A tryptophan, a broad indole ring on a helix near the N terminus, is the most distinctive residue of this site. It belongs to the target, a glutathione S-transferase from Pentapetalae, and the binder is a nanobody.

Target sequence: MANELYDAQRKVWATKGEEQEAGKKDFIEILKTLESELGDKPYFSGDDFGYVDIALIGFYTWFPAYEKFANFSIESEVPKLIAWVKKCLQRESVAKSLPDPEKVTEFVSELRKKFVPE

Starting nanobody: QLQLVESGGGLVQAGGSMRLSCAASGFADFDLVGWHRQAPGKQRELVAKIFDDDPTYDDSVKGRFTISRDNTKNTVYLQMNSLKVEDTAVYYCAAASLDGGDYGFYWGQGTQVTVSS

Here is the predicted structure of the unmutated complex.
Amino acid sequence: MANELYDAQRKVWATKGEEQEAGKKDFIEILKTLESELGDKPYFSGDDFGYVDIALIGFYTWFPAYEKFANFSIESEVPKLIAWVKKCLQRESVAKSLPDPEKVTEFVSELRKKFVPE
Amino acid sequence: QLQLVESGGGLVQAGGSMRLSCAASGFADFDLVGWHRQAPGKQRELVAKIFDDDPTYDDSVKGRFTISRDNTKNTVYLQMNSLKVEDTAVYYCAAASLDGGDYGFYWGQGTQVTVSS
């Protein structure tokens, strides 16, 4: 799971063309699988925020970068997963521990200019 | 301070080989490393990169250049074979860290490679 998500997201932001489209498809499919595993539970760990939720929430800070460079809406694909993200962020300990998504997006944009030539 | 230091450049005849090294000075663990080059009058262009052990090459160097890294020495290499006059450029090491909350990007100062006919 984690290795598959890592490999797919790398292709979403760090590649272009056919490789990027393939990575985007895989990324969306993995997110939909995660959304199905979440189901109607408030958290992946059940009624309480737990280890699985901690392991996954860090990817949220990269979501705006993925959407920008692969031109799609994550919320449109997995709205229940996004609701889970928003719920996790209501926890002060989670919100304070994560980098600012706008700053992440700016950094990734500069990396793409250097390492993903046109 | 974190610095990238290139070495190994110089003069070589066409058809020859040369190996460039890029050592990270100070503590660094880079997820994305690469080599760029800038020929006289041209823009700096990506030559080769490694992202998490996955190397990628510009078409102009495929089959002739090999990028590798030695994590025990915190060093990235560019093995250049079958060199052509067109490979003459200043070669720059570049690296980015994507872990640990301190996202950073670094250039080296460059090393000259001159290929004579």

However believable they look, all structures and binding effects here are computed, not measured. Numbering is sequential along each chain and follows no antibody scheme. Mutations are always in the nanobody, and each trial builds on the best design so far, called the reference.

Trial 1. What do T56S+S97D, in CDR2 and CDR3, do to the starting design?

Result: The variant is predicted to bind far better and becomes the reference. A nanobody that could not be placed reliably now has a defined pose. Its Ser56 makes no lasting contact and its Asp97 only grazes target Phe107, so direct contacts do not explain the gain.

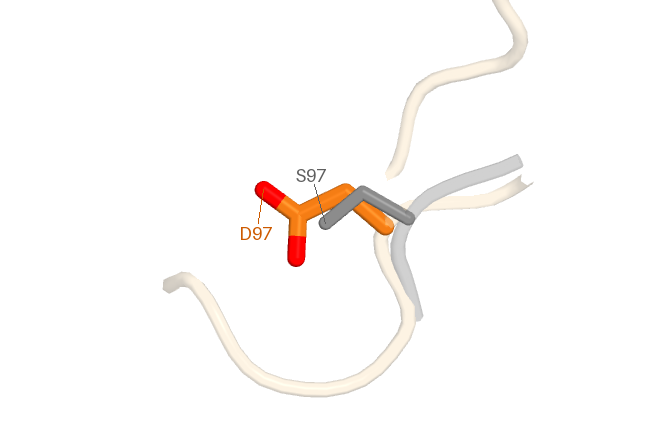
S97D, with the old side chain gray and the new one orange; target residues, blue in other close-ups, are too distant to appear. Here and below, any dashes link polar atoms that lie close in one sampled model; the text goes by what most predictions agree on, which may be fewer bonds.

Trial 2. How does F30D+F105L, in CDR1 and CDR3, fare?

Result: It is predicted to bind far worse, and its placement becomes uncertain. The reference's Phe105 rests against target Leu111, Lys114 and Phe115, while its Phe30 has no stable target partner. Either mutation could be responsible.

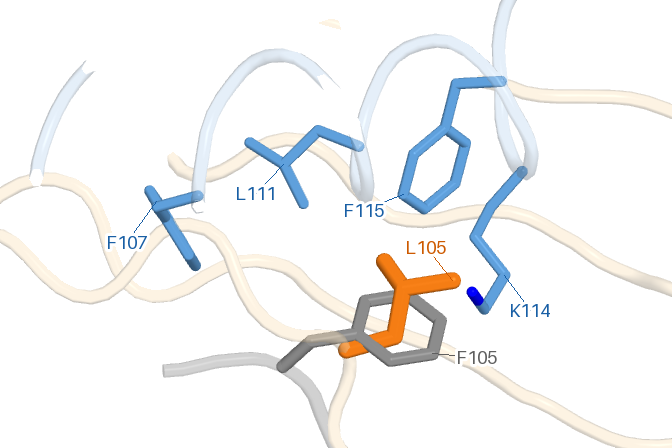
F105L overlaid on the reference pose, with target Phe107, Leu111, Lys114 and Phe115.

Trial 3. What happens with D31V+V33M+F51E, spanning CDR1 and CDR2?

Result: Predicted binding is much worse, with no dependable pose. In the reference, Asp31 hydrogen-bonds to target Tyr6, Val33 brushes target Phe115, and Phe51 lies against target Arg10, Trp13 and Ala14. Glutamate probably replaces that ring poorly, though its effect is not isolated.

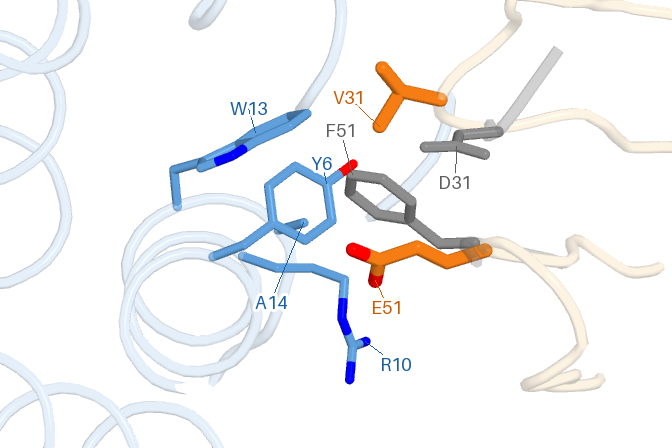
F51E and D31V overlaid on the reference pose, with target Tyr6, Arg10, Trp13 and Ala14.

Trial 4. What about D31Y+L98I, in CDR1 and CDR3?

Result: This pair is predicted to bind far worse and cannot be placed with confidence. It replaces the aspartate bonded to target Tyr6 and the leucine nestled against target Trp13 and Phe107. Isoleucine is also hydrophobic, but branches nearer the backbone and may fit differently.

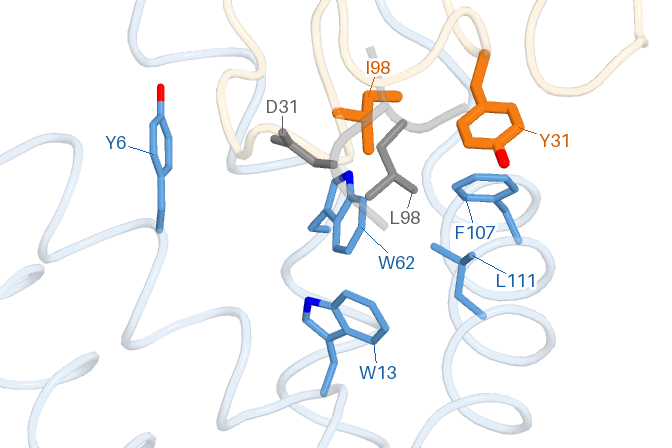
L98I and D31Y, with target Tyr6, Trp13, Trp62, Phe107 and Leu111.

Trial 5. What does F30D do alone?

Result: It is predicted to bind far worse, leaving the pose unresolved. Contacts offer no explanation, since binder Phe30 has no steady hold on the target. The ring may support the shape of CDR1, and its loss could suffice to explain trial 2.

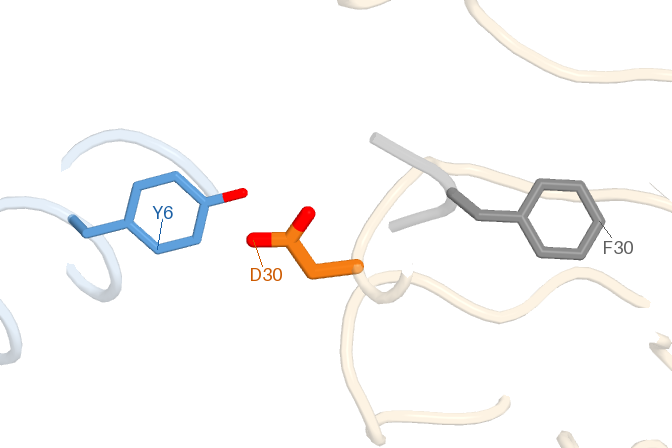
F30D overlaid on the reference pose, with target Tyr6.

Trial 6. How does D54L+L98S, in CDR2 and CDR3, compare?

Result: Modelled binding is far worse, and no clear pose emerges. Binder Asp54 forms a salt bridge with target Arg10 in the reference, though it also lies near the like-charged target Glu19. Leucine cannot keep that bridge, and a small, polar serine probably covers target Trp13 and Phe107 poorly.

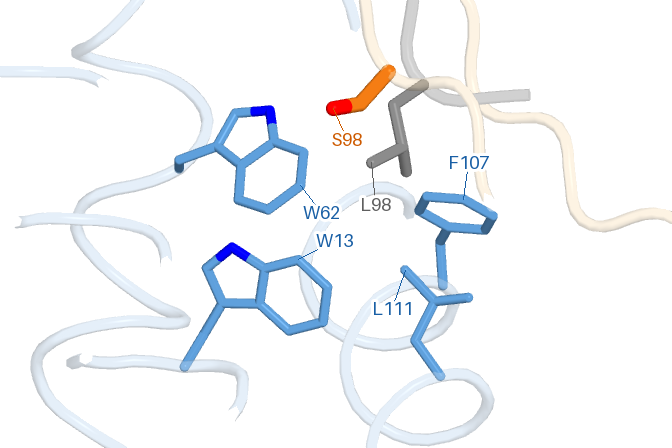
L98S, with target Trp13, Trp62, Phe107 and Leu111.

Trial 7. What follows from L32W+G34Y+A96I, in CDR1 and CDR3?

Result: The variant is expected to bind far worse and lacks a reliable placement. In the reference, Leu32 leans on target Phe115, Gly34 skims the same ring, and Ala96 meets target Leu111. Enlarging all three may crowd this surface.

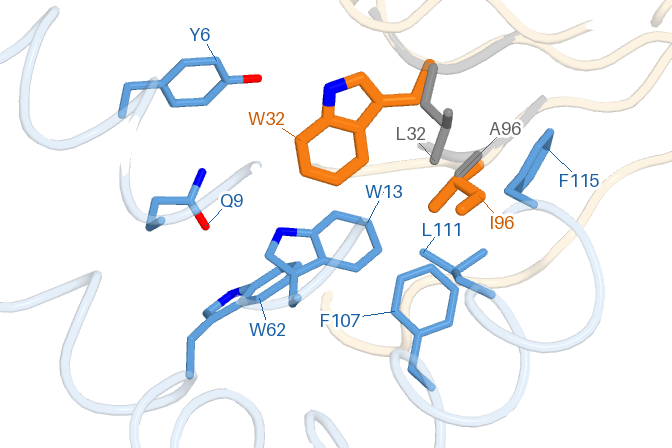
L32W and A96I overlaid on the reference pose, with target residues including Trp13, Leu111 and Phe115.

Trial 8. What is the effect of F51T+D54S+F105L?

Result: Predicted binding is much worse, and the pose is in doubt. The nanobody gives up its ring beside target Trp13, its salt bridge to target Arg10 and its ring beside target Phe115. The cost cannot be divided among them.

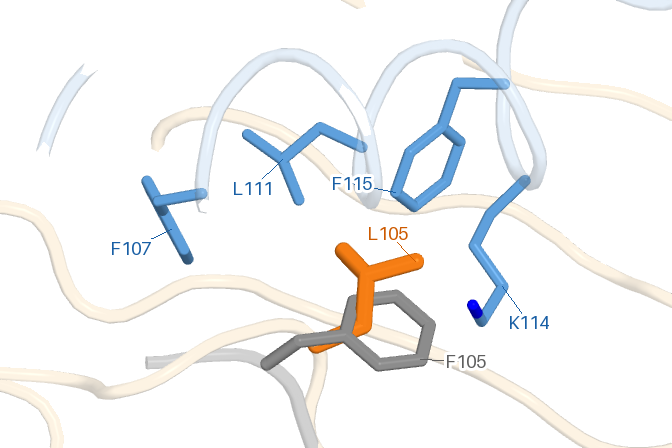
F105L overlaid on the reference pose, with target Phe107, Leu111, Lys114 and Phe115.

Trial 9. How does F51W+F105L fare?

Result: It is predicted to bind worse, again without a settled pose. Tryptophan keeps binder position 51 aromatic but may be too bulky against target Arg10, Trp13 and Ala14. F105L could also contribute.

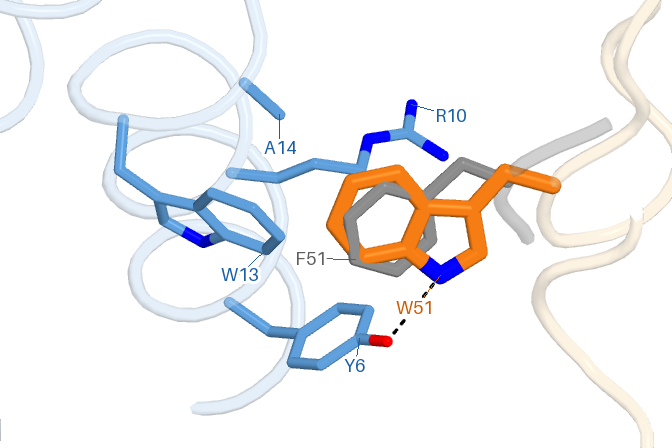
F51W, with target Tyr6, Arg10, Trp13 and Ala14.

Trial 10. What does Y103V do in CDR3?

Result: This single mutant is predicted to bind far worse and loses its defined pose. Binder Tyr103 hydrogen-bonds to target Trp62 and sits among target Trp62, Pro99, Val104 and Phe107. Valine has neither the reach nor the hydroxyl, which likely explains the loss.

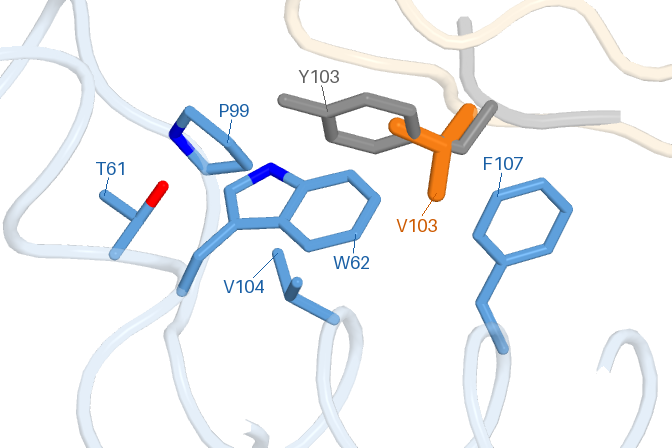
Y103V, with target Thr61, Trp62, Pro99, Val104 and Phe107.

Trial 11. What happens with D54T+G101F+F105L, in CDR2 and CDR3?

Result: The variant is predicted to bind better, and all three mutations enter the reference. Binder Phe101 reaches target Ser97, where glycine made no lasting contact. Binder Thr54 only grazes target Arg10, giving up the salt bridge but also removing a negative charge near target Glu19. Binder Leu105 keeps target Leu111 and Phe115 while releasing Lys114, and binder Leu32 gains contact with target Trp13.

No one mutation earns the credit, but F105L, present in earlier setbacks, is evidently tolerable in this combination.

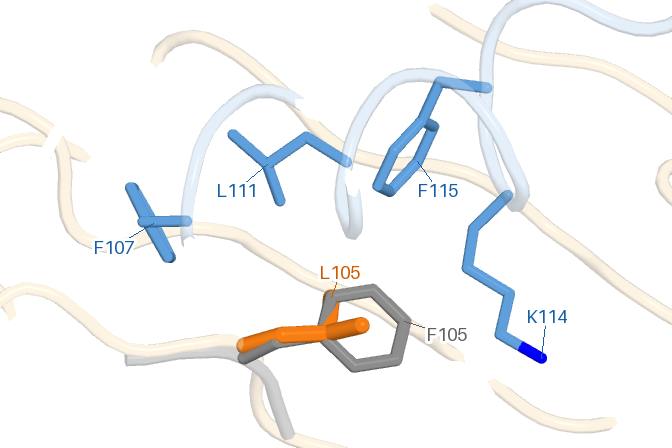
F105L, with target Phe107, Leu111, Lys114 and Phe115.

Trial 12. What comes of V33F+G34Y+F101Y?

Result: Binding is predicted to be far worse, with no trustworthy placement. Binder Val33 and Gly34 lie at the edge of target Phe115, where added rings may not fit. The extra hydroxyl near target Ser97 cannot be judged separately.

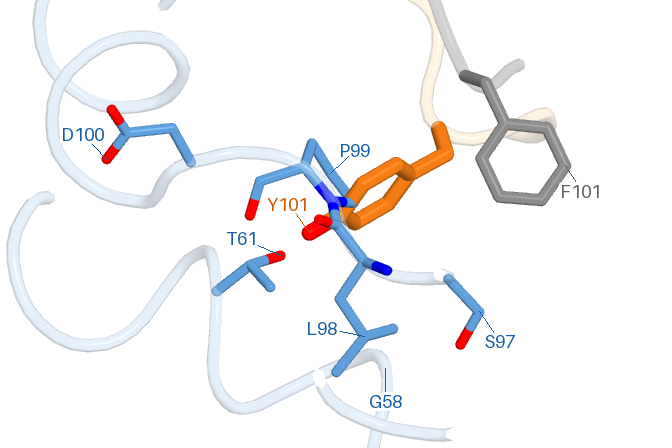
F101Y overlaid on the reference pose, with target residues including Ser97, Leu98 and Pro99.

Trial 13. How does F51N compare?

Result: It is predicted to bind far worse, and the pose becomes uncertain. This isolates binder Phe51. A small polar amide probably cannot replace its flat face against target Arg10, Trp13 and Ala14.

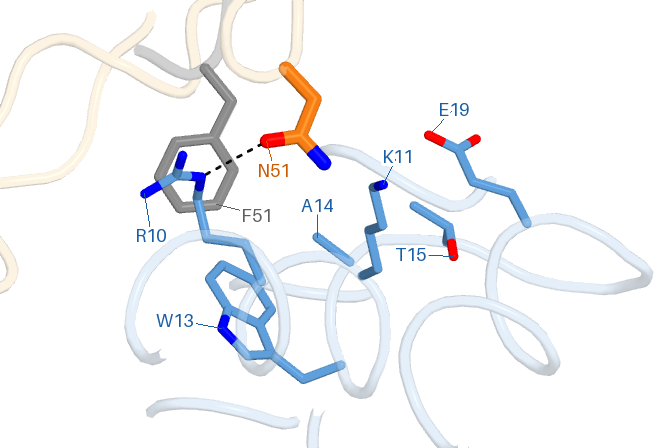
F51N, with target residues including Arg10, Trp13 and Ala14.

Trial 14. What does L32I do?

Result: Computed binding is far worse, without a convincing pose. Binder Leu32 spans target Trp13 and Phe115. Isoleucine has the same size, so side-chain shape or backbone preference seems to matter here beyond hydrophobicity.

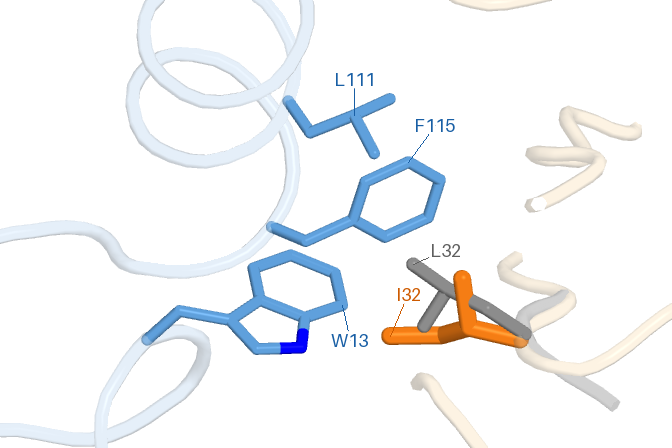
L32I overlaid on the reference pose, with target Trp13, Leu111 and Phe115.

Trial 15. What about F30D+L98V+Y103P?

Result: The trio is predicted to bind far worse and has no secure placement. F30D was already costly alone. In addition, valine shortens the side chain facing target Trp13 and Phe107, and proline cannot supply tyrosine's hydrogen bond to target Trp62.

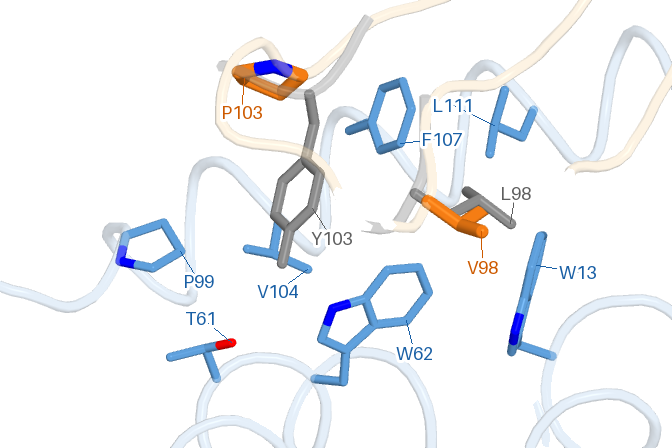
Y103P and L98V overlaid on the reference pose, with target residues including Trp13, Trp62 and Phe107.

Trial 16. What is the effect of D52G, in CDR2?

Result: It is predicted to bind better and becomes the reference. Binder Asp52 sits near target Asp7, whereas glycine is uncharged and merely brushes target Arg10. Relief of repulsion is the likely reason, though added backbone freedom may help.

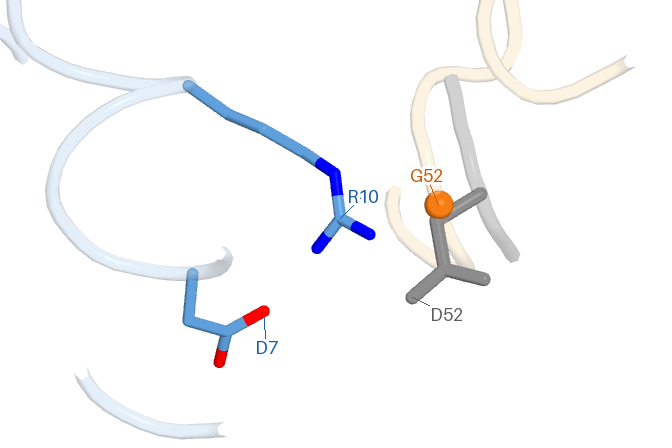
D52G, with target Asp7 and Arg10.

Trial 17. How does D31N+F51W+F101L, across all three CDRs, fare?

Result: It is predicted to bind far worse. Binder Asp31 now forms a salt bridge with target Arg10 in the reference, and neutral asparagine loses it. Binder Leu101 loses the phenylalanine's hold on target Ser97, Leu98 and Pro99, while binder Trp51 keeps that position's old partners.

Elsewhere, binder Leu32 leaves target Trp13, and binder Lys49 loses its hydrogen bond to the backbone of target Ala14. A new contact between binder Leu105 and target Lys114 apparently does not compensate.

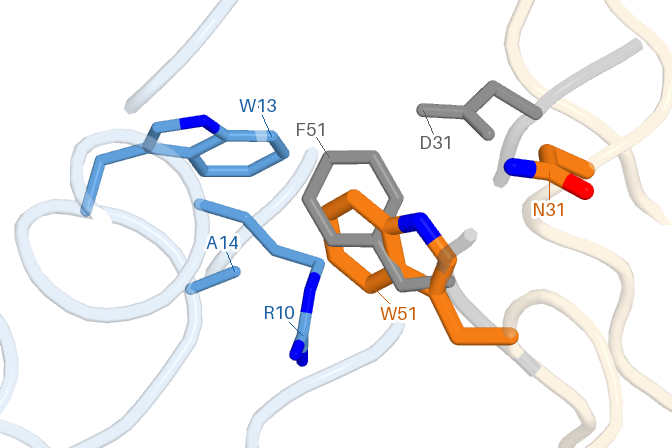
F51W and D31N, with target Arg10, Trp13 and Ala14.

Trial 18. What happens with V33N?

Result: Predicted binding is much worse, and the pose is unresolved. Binder Val33 hardly reaches target Phe115, so contacts explain little. It may instead support the nanobody's own fold.

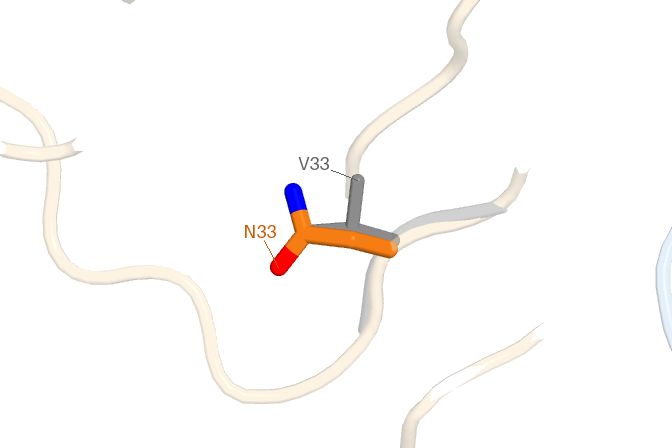
V33N overlaid on the reference pose, with no target residue near enough to draw.

Trial 19. What does V33I+A96V+L98F do?

Result: It is predicted to bind far worse, and the pose shifts. Binder Ile33 still skims target Phe115, and binder Val96 adds target Trp13 and Phe115 to Leu111. Binder Phe98 keeps target Trp62 but trades target Trp13 and Phe107 for Tyr6 and Phe59.

Binder Asp29 gains a salt bridge to target Arg10, yet binder Phe51 slides from target Trp13 and Ala14 to Lys11 and Thr15, and binder Tyr103 loses its hydrogen bond to target Trp62. The added bulk seems to displace a better arrangement.

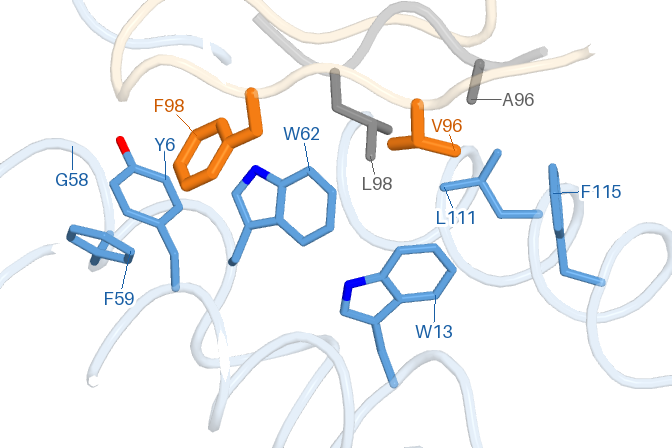
L98F and A96V, with target residues including Tyr6, Trp13, Phe59 and Trp62.

The best design overall comes from trial 16 and carries D52G+D54T+T56S+S97D+G101F+F105L. It is predicted to bind far better than the start, with moderate confidence in the modelled interface.

Final nanobody: QLQLVESGGGLVQAGGSMRLSCAASGFADFDLVGWHRQAPGKQRELVAKIFGDTPSYDDSVKGRFTISRDNTKNTVYLQMNSLKVEDTAVYYCAAADLDGFDYGLYWGQGTQVTVSS

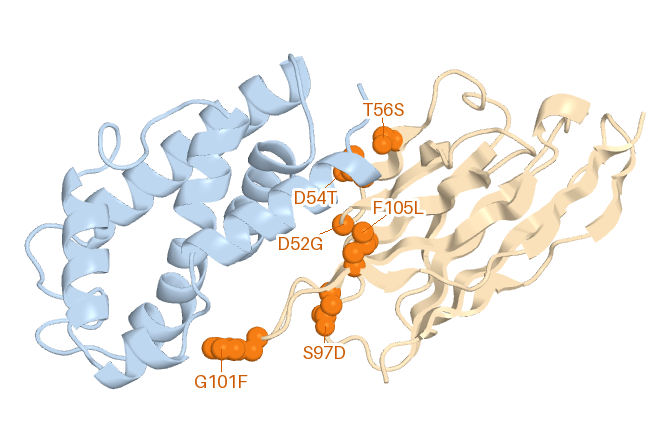
The final complex, with the target pale blue, the nanobody pale orange and side chains that differ from the start as orange spheres.

For this target, the predictions favor closely fitted hydrophobic side chains with a few well-placed polar groups. Single mutations best support Phe51 and Leu32 around target Trp13, and Tyr103, offering a ring and a hydrogen bond, at target Trp62. With less direct evidence, the models favor binder Leu98 among the target's aromatic rings, binder Phe101 against target residues 97 to 99, and binder Ala96 and Leu105 on target Leu111.

Acidic Asp31 on the binder suits target Arg10, and binder Lys49 bonds to the backbone of target Ala14 and Phe115. Framework residues His36, Leu46 and Trp107, untested here, meet the target around Lys114, Phe115 and Pro117.

The predictions argue against a negative charge at binder position 52 beside target Asp7, a beta-branched side chain at binder position 32, and enlarging several closely fitted residues at once. They also favor keeping binder Phe30 and Val33 hydrophobic, even though both have little direct contact with the target.